A phenylalanine at the end of a helix offers an aromatic foothold on an otherwise glutamate-rich face of SpoIIID, a sporulation transcriptional regulator from Clostridia. Here a nanobody is designed against that face. Every structure and binding outcome below is a computer prediction, and none has been measured.

The target sequence: MYAYIEERVLSLAEYIIEHESTVRAAAREFGISKSTVHQDMQTRLRQLDPMLAKEVRAILNKNKEERHIRGGMATYRKYKGEDHI

The starting nanobody: QVQLVESGGGLVQPGGSLRLSCAASGRISVSSYAYPMAWFRQAPGQGLEAVATIGLRRGRTYYADSVKGRFTISRDNSKNTLYLQMNSLRAEDTAVYYCAAIAFRNGDVDYWGQGTLVTVSS

Structure prediction before any mutation:
């Protein structure tokens, strides 16, 4: 793993924890794609620091749960024919 | 237009010390989440060598094996300035030293300084 990738992975993790950040917000701040943030947090972080990976996962699951609630309402509206997204 | 400016290079005896500075301005911050900062060097007739990199929030540092224990990278966010403290200098440290901003997206250097010459000679 290149040094800049290791630094990116650890810095992303710290940013997400400190700000309770979404993947999208972290990607914007770091100038990288959302898929890069996912790869860094799911695969690379576990290799570098498993305890930190667990903390990040908890925050991302919380944000996913909130989006799931909002997404469920959007799906409900789409099923009812109210919105097209 | 150059937004990274190195200074502090010069002639020094083996075993001596120098401190290089890199003043960042414009769109570049030494504390940017998108751009870890680094020092590179190029000796006569050689390719570029990454010398030291400093991370963002925790200030994690990474060094080439050839300089580990002798060089220290640091930054001062209030002055938007990156430093390289070079101790126990050797003739093989003779090079043009460049300040660089590395993009997290792909590891390429998006911004280079103009370089500062360090000559280590008796």
């Amino acid at each position: 793993m290149y040094a800049y990738i290791e630094e990116r992975v650890l810095s992303l993790a710290e940013y997400i924890i400190e700000h309770e950040s979404t993947v999208r917000a972290a990607a914007r701040e770091f100038g990288i794609s959302k898929s890069t943030v996912h790869q860094d947090m799911q695969t690379r972080l576990r290799q570098l620091d498993p305890m930190l990976a667990k903390e990040v996962r908890a925050i991302l699951n919380k944000n996913k749960e909130e989006r799931h609630i909002r997404g469920g309402m959007a799906t409900y509206r789409k099923y009812k024919g109210e919105d097209h997204i | 237009q150059v937004q990274l400016v190195e200074s502090g290079g010069g002639l020094v005896q083996p075993g001596g010390s120098l401190r290089l500075s890199c003043a960042a301005s414009g769109r570049i911050s030494v504390s940017s989440y998108a751009y870890p900062m680094a020092w590179f060097r190029q000796a006569p007739g050689q390719g570029l060598e990454a010398v030291a990199t400093i991370g963002l929030r925790r200030g994690r540092t990474y060094y080439a094996d050839s300089v580990k224990g002798r060089f220290t990278i640091s930054r001062d966010n209030s002055k938007n300035t990156l430093y390289l403290q070079m101790n126990s200098l050797r003739a093989e440290d003779t090079a043009v030293y460049y300040c660089a901003a590395i993009a997290f997206r792909n590891g390429d250097v998006d911004y280079w300084g103009q370089g500062t010459l360090v000559t280590v000679s008796s």

Numbering runs sequentially along each chain, not by an antibody scheme. In the starting model, the binder's CDR1 loop sets Tyr33 and Ala34 against that phenylalanine, target Phe30. CDR2 presents Arg57, Arg58 and Arg60 to target Glu7, Glu14 and Glu18, while Phe104 of CDR3 lies against target Tyr4, Glu7, Arg8 and Phe30. Each round mutates the working design, the best so far, and is judged against it.

Q: Which word fits the predicted binding of Ile28Phe/Arg58Gly: stronger or weaker?

A: Stronger, and both mutations enter the working design. Binder position 28, in CDR1, makes no lasting contact before or after. Gly58 gives up arginine's packing and salt bridge with target Glu14, and binder Tyr62 stops resting on target Glu7. These losses do not explain the gain.

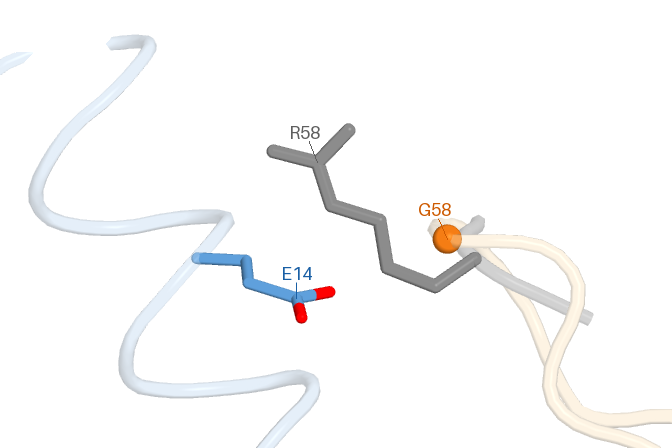
Arg58Gly beside target Glu14, with the old side chain gray, the new residue orange and the target's residues blue. Dashes in these pictures mark polar contacts in a single prediction; the description keeps to bonds found in a majority of the models.

Q: Is Leu56Asn/Ala103Tyr likely to hurt the interaction?

A: Yes, it is predicted to hurt badly. Leu56, in CDR2, lies against target Ser11 and Phe30, and Ala103, in CDR3, grazes target Tyr4. The variant cannot be placed reliably. A polar amide may suit the aromatic neighbor poorly, or tyrosine may lack room.

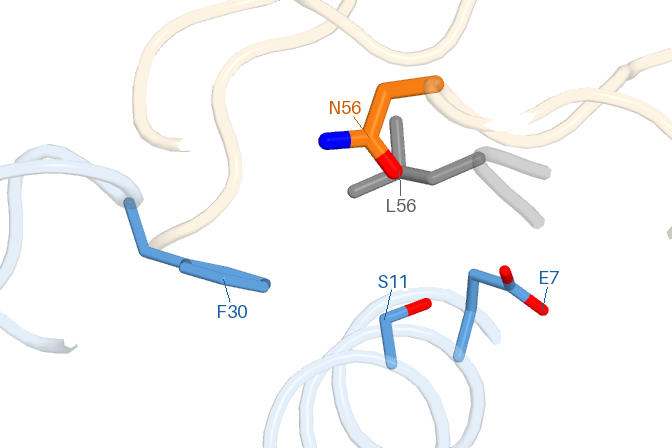
Leu56Asn laid onto the earlier pose, with target Glu7, Ser11 and Phe30.

Q: True or false: Tyr33Met/Ala103Leu and the working design are predicted to bind about equally?

A: False; the variant is predicted to bind far worse. No dependable bound arrangement emerges. Methionine lacks the ring that binder Tyr33 rests on target Tyr15, Glu29 and Phe30, but binder position 103 has also grown again, so either mutation could be responsible.

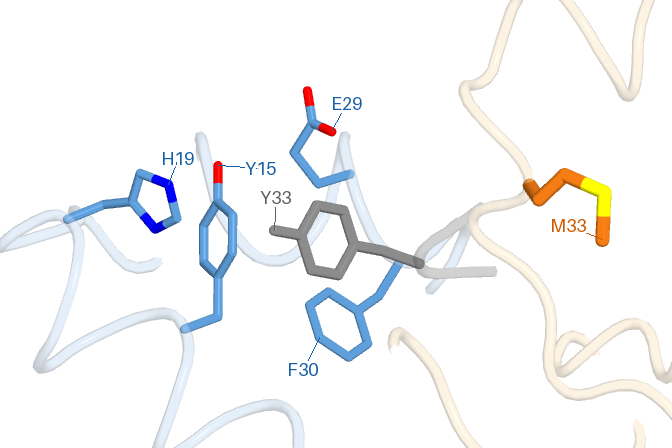
Tyr33Met laid onto the earlier pose, with target Tyr15, His19, Glu29 and Phe30.

Q: Is the binder improved by Leu56Gly/Phe104Leu?

A: It appears so: predicted binding improves, and both mutations are carried forward. Gly56 sheds leucine's packing but keeps a backbone hydrogen bond to target Glu7. Leu104 trades target Phe30 for Tyr4 while staying against Glu7 and Arg8.

Elsewhere, binder Ser31 gains a hydrogen bond to target Glu29, and binder Tyr33 gains a backbone hydrogen bond to target Ser11 and contact with Glu14. Binder Arg60 and Asn106 lose hydrogen bonds to target Ser11 and Tyr4, respectively. The smaller side chains may together let CDR1 settle closer.

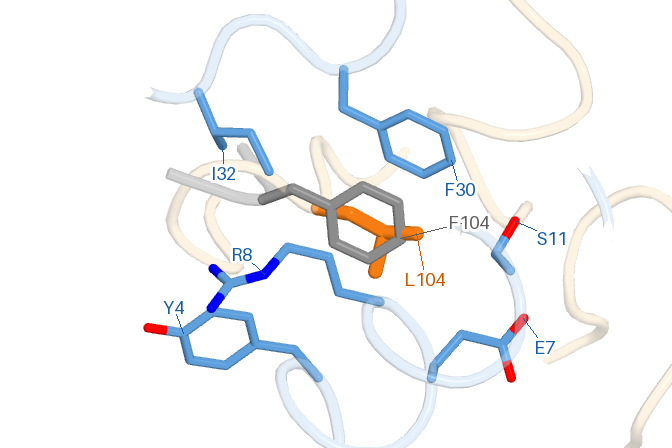
Phe104Leu among target Tyr4, Glu7, Arg8 and Phe30.

Q: Is binding impaired by Ser31Thr/Arg105Tyr?

A: Yes, severely, in the prediction. In the working design, binder Ser31 hydrogen-bonds to target Glu29, and Arg105 of CDR3 has a backbone hydrogen bond with target Arg8. The variant's position is uncertain. Threonine's extra methyl may crowd its surroundings, or losing a positive charge may matter near this acidic face.

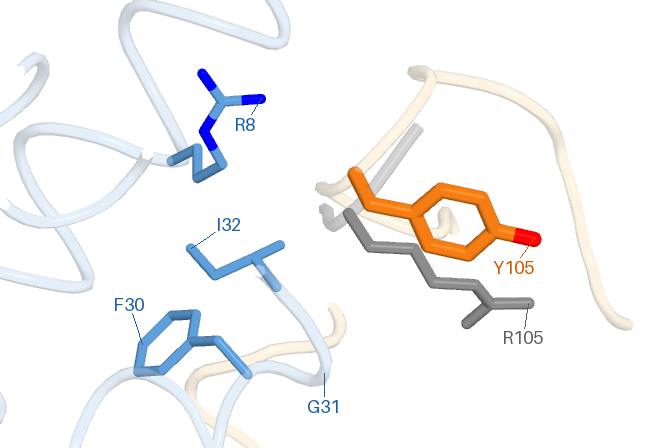
Arg105Tyr with target Arg8, Phe30, Gly31 and Ile32.

Q: Stronger or weaker: what should we expect of binding with Tyr33Pro/Gly56Arg?

A: Much weaker, as computed. Binder Tyr33 now touches target Glu14, Tyr15, His19 and Phe30 and hydrogen-bonds to Glu18, a span proline could hardly cover. Arginine also adds bulk where binder Gly56 approaches target Glu7. With no trustworthy pose for the variant, both explanations remain inferences.

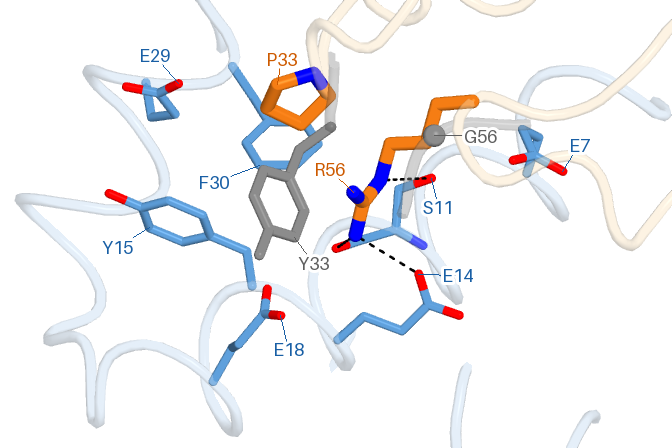
Tyr33Pro/Gly56Arg with target Glu7, Ser11, Glu14, Tyr15, Glu18 and Phe30.

Q: Would Tyr33Trp/Gly107Thr be likely to harm the interaction?

A: Yes, the predicted harm is large. The model finds no convincing way to seat this variant. Tryptophan keeps binder position 33 aromatic, but it is larger and lacks tyrosine's hydroxyl. Gly107 only brushes target Tyr4, yet replacing it could restrict the shape of CDR3.

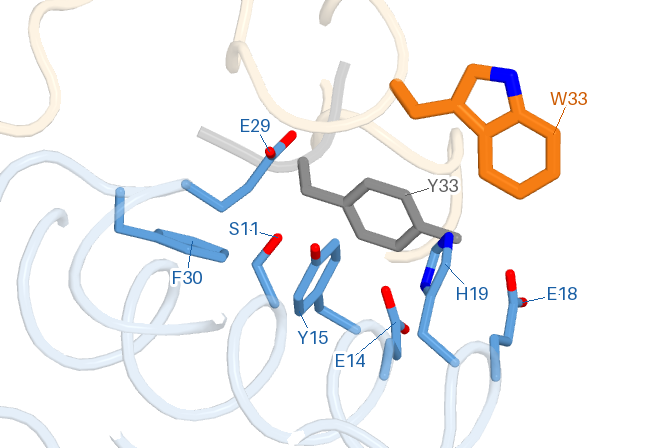
Tyr33Trp laid onto the earlier pose, with target Glu14, Tyr15, Glu18, His19 and Phe30.

Q: Gly58Arg/Asn106Asp leaves predicted binding about equal to the working design's. True or false?

A: True, the predictions are about equal, and the working design stays. Binder Arg58 leans on target Glu14 in place of glycine's backbone hydrogen bond, without forming a salt bridge. In CDR3, Asp106 skims target Tyr4 just as asparagine does. Bringing opposite charges together does not guarantee a gain.

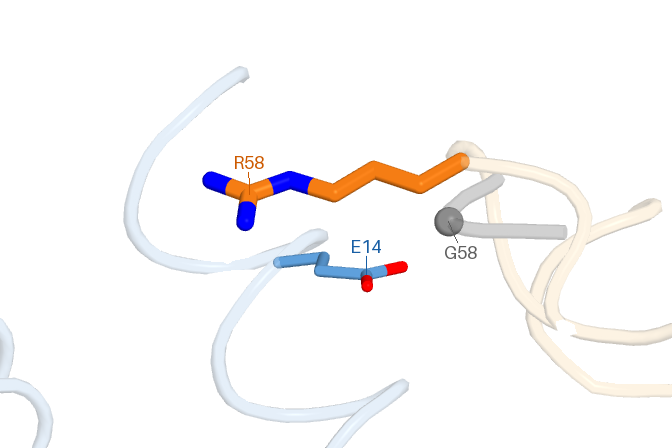
Gly58Arg beside target Glu14.

Q: Does Gly58Tyr/Arg60Tyr improve the binder?

A: It appears not; modelled binding worsens sharply. Binder Tyr58 keeps the backbone bond to target Glu14 and adds packing. Binder Tyr60 still meets target Leu10, but the salt bridges to Glu7 and Glu14 vanish, as does binder Ser31's bond to target Glu29. Losing the charge that spans these glutamates is the likeliest cause, though it is not tested alone.

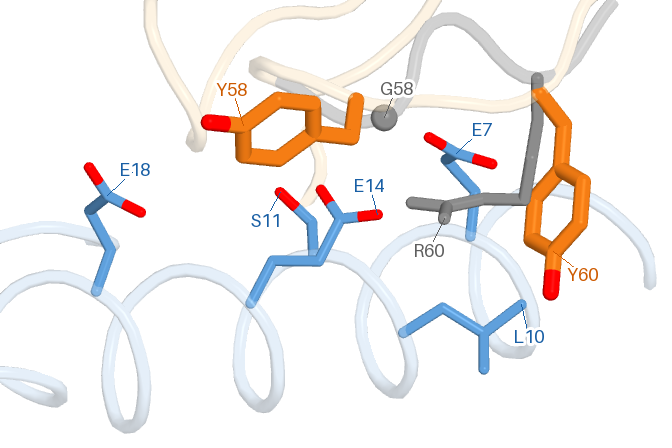
Gly58Tyr/Arg60Tyr with target Glu7, Leu10, Glu14 and Glu18.

Q: Does Arg57Lys/Leu104Met impair binding?

A: Yes, predicted binding falls steeply. Binder Lys57 keeps the charge but loses arginine's packing and salt bridge with target Glu18, perhaps for lack of reach. The unbranched Met104 loses target Tyr4. The CDR1 contacts gained in round four disappear too, although binder Tyr33 picks up target Glu29 and binder Arg60 bonds to target Ser11. Even conservative mutations can rearrange an interface.

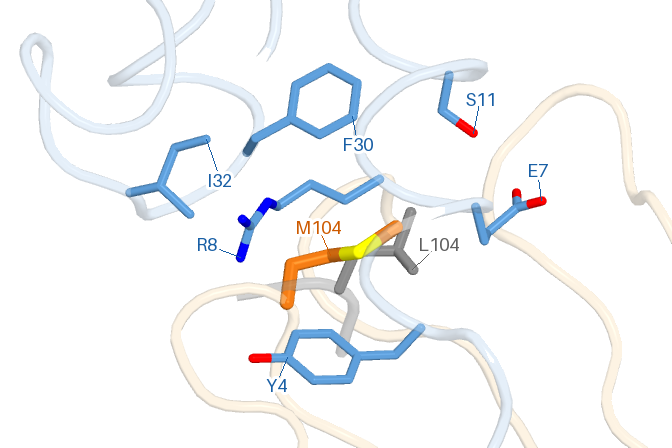
Leu104Met among target Tyr4, Glu7, Arg8 and Phe30.

Q: Is stronger or weaker the word for predicted binding with Tyr33Gln/Arg105Tyr?

A: Weaker, by a wide predicted margin. No well-defined complex results. Glutamine can hydrogen-bond but offers no ring to target Tyr15 and Phe30. Arg105Tyr also features in round five, so it is suspect as well, though never isolated.

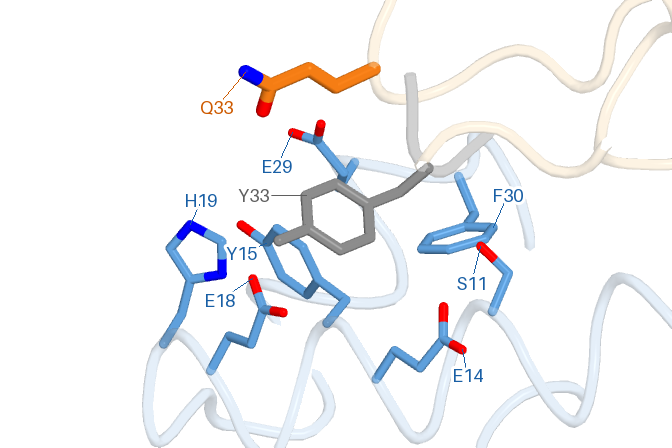
Tyr33Gln laid onto the earlier pose, with target Glu14, Tyr15, Glu18, His19 and Phe30.

Q: Can you tell whether Gly55Ile/Arg105Thr is likely to hurt the interaction?

A: It is expected to hurt greatly. Gly55, in CDR2, hardly contacts target Glu7, but a branched side chain there might distort the loop. Threonine removes the length and charge of binder Arg105 near target Arg8. The variant's placement is too doubtful to show what happens.

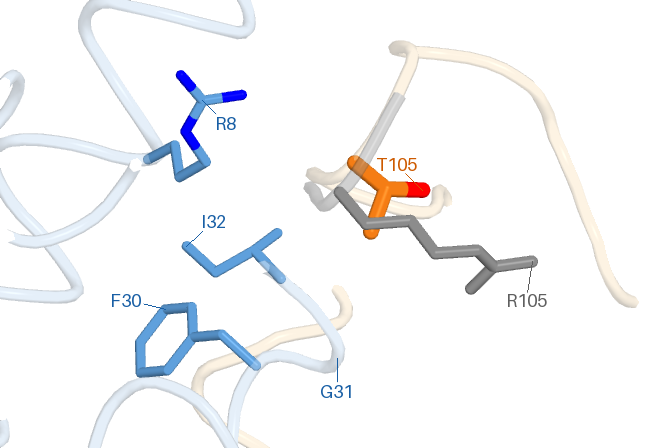
Arg105Thr with target Arg8, Phe30, Gly31 and Ile32.

Q: True or false: Ala34Lys/Gly56Leu roughly matches the working design in predicted binding?

A: False; it is computed to bind far worse. Binder Lys34 exchanges alanine's contact with target Phe30 for a salt bridge to Glu29, and binder Leu56 keeps the backbone bond to target Glu7. Binder Ser31 and Tyr33 again lose their round-four gains. Added bulk may push CDR1 out of place, costing more than the salt bridge repays.

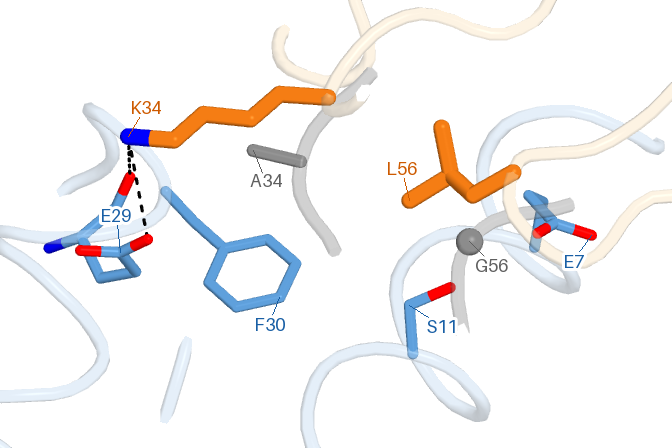
Ala34Lys/Gly56Leu with target Glu7, Ser11, Glu29 and Phe30.

Q: Is Arg105Ser/Gly107Glu an improvement?

A: Apparently not; predicted binding is much poorer. The mutations remove a positive charge and add a negative one where CDR3 passes target Arg8 and Tyr4. That could disfavor an acidic site or reshape the loop, but there is no reliable pose to check.

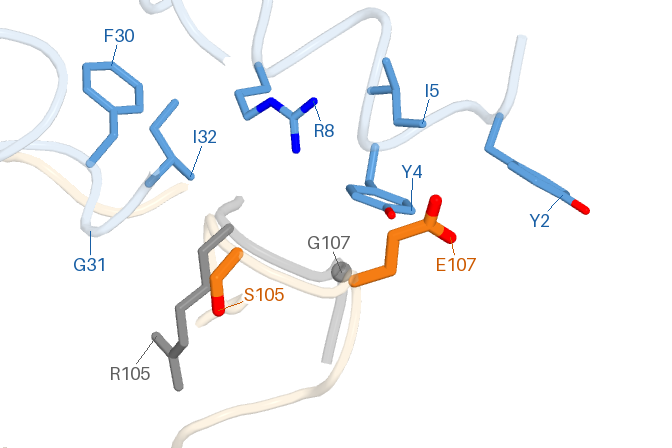
Arg105Ser/Gly107Glu laid onto the earlier pose, with target Tyr4, Arg8, Phe30 and Ile32.

Q: Is binding impaired by Arg57Asn/Gly58His?

A: No, it is predicted to be roughly preserved, and the working design is unchanged. Binder Asn57 replaces the salt bridge to target Glu18 with a hydrogen bond and adds a backbone bond to Glu14. Binder His58 rests on target Glu14 and hydrogen-bonds to it. These polar contacts may together compensate for the lost charge.

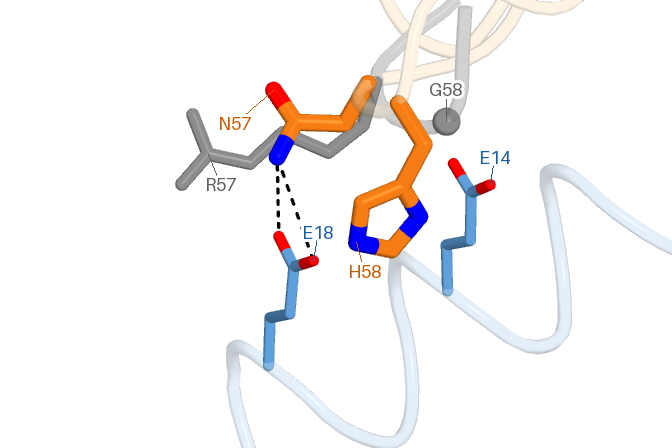
Arg57Asn/Gly58His with target Glu14 and Glu18.

Q: Does Leu104Ala/Gly107Ala make predicted binding stronger or weaker?

A: Far weaker, in the model. Binder Ala104 holds on to target Arg8 but loses Tyr4 and Glu7. Binder Ala107 now meets target Tyr4, yet the nanobody shifts and the round-four CDR1 contacts are lost. Alanine may be too small to fill leucine's place.

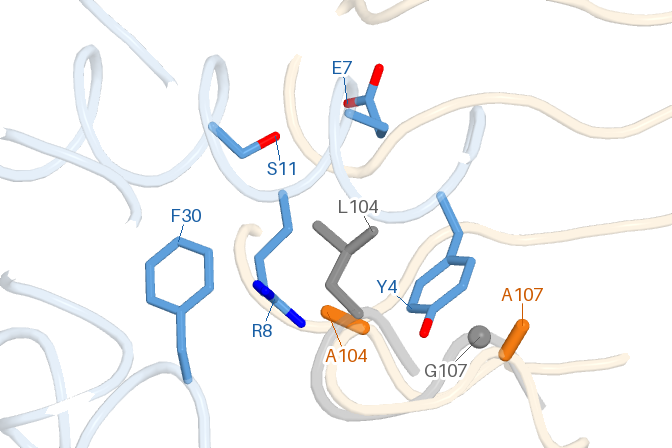
Leu104Ala/Gly107Ala with target Tyr4, Glu7, Arg8, Ser11 and Phe30.

The best design overall comes from round four. It carries Ile28Phe/Leu56Gly/Arg58Gly/Phe104Leu, has a confidently modelled interface, and is predicted to bind far better than the start.

Its sequence: QVQLVESGGGLVQPGGSLRLSCAASGRFSVSSYAYPMAWFRQAPGQGLEAVATIGGRGGRTYYADSVKGRFTISRDNSKNTLYLQMNSLRAEDTAVYYCAAIALRNGDVDYWGQGTLVTVSS

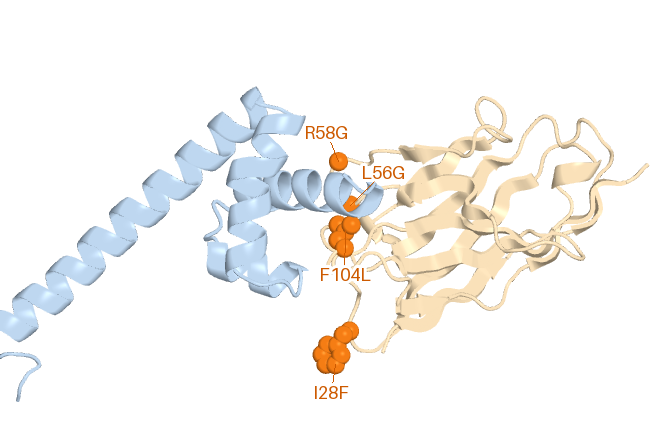
The whole final complex, with the target pale blue, the binder pale orange and side chains that differ from the start as orange spheres.

Because the mutations come in pairs, preferences at single positions are inferences. In CDR1, the predictions favor Tyr33 spread across target Tyr15, His19 and Phe30 and bonded to Glu18, with small binder residues nearby: Ser31 for target Glu29 and Ala34 for target Phe30. In CDR2, they favor glycine at 56 and Arg60 bridging target Glu7 and Glu14. Binder position 57 seems to need a polar side chain that engages target Glu18, while 58 accepts several kinds. In CDR3, they favor a medium, branched hydrophobic residue, Leu104, against target Tyr4, Glu7 and Arg8, with Arg105 beside it.

The predictions disfavor variants that replace binder Tyr33, Arg60 or Arg105, and those that enlarge the small binder residues at 34, 55, 56, 103 or 107, even when the larger side chain makes a new contact.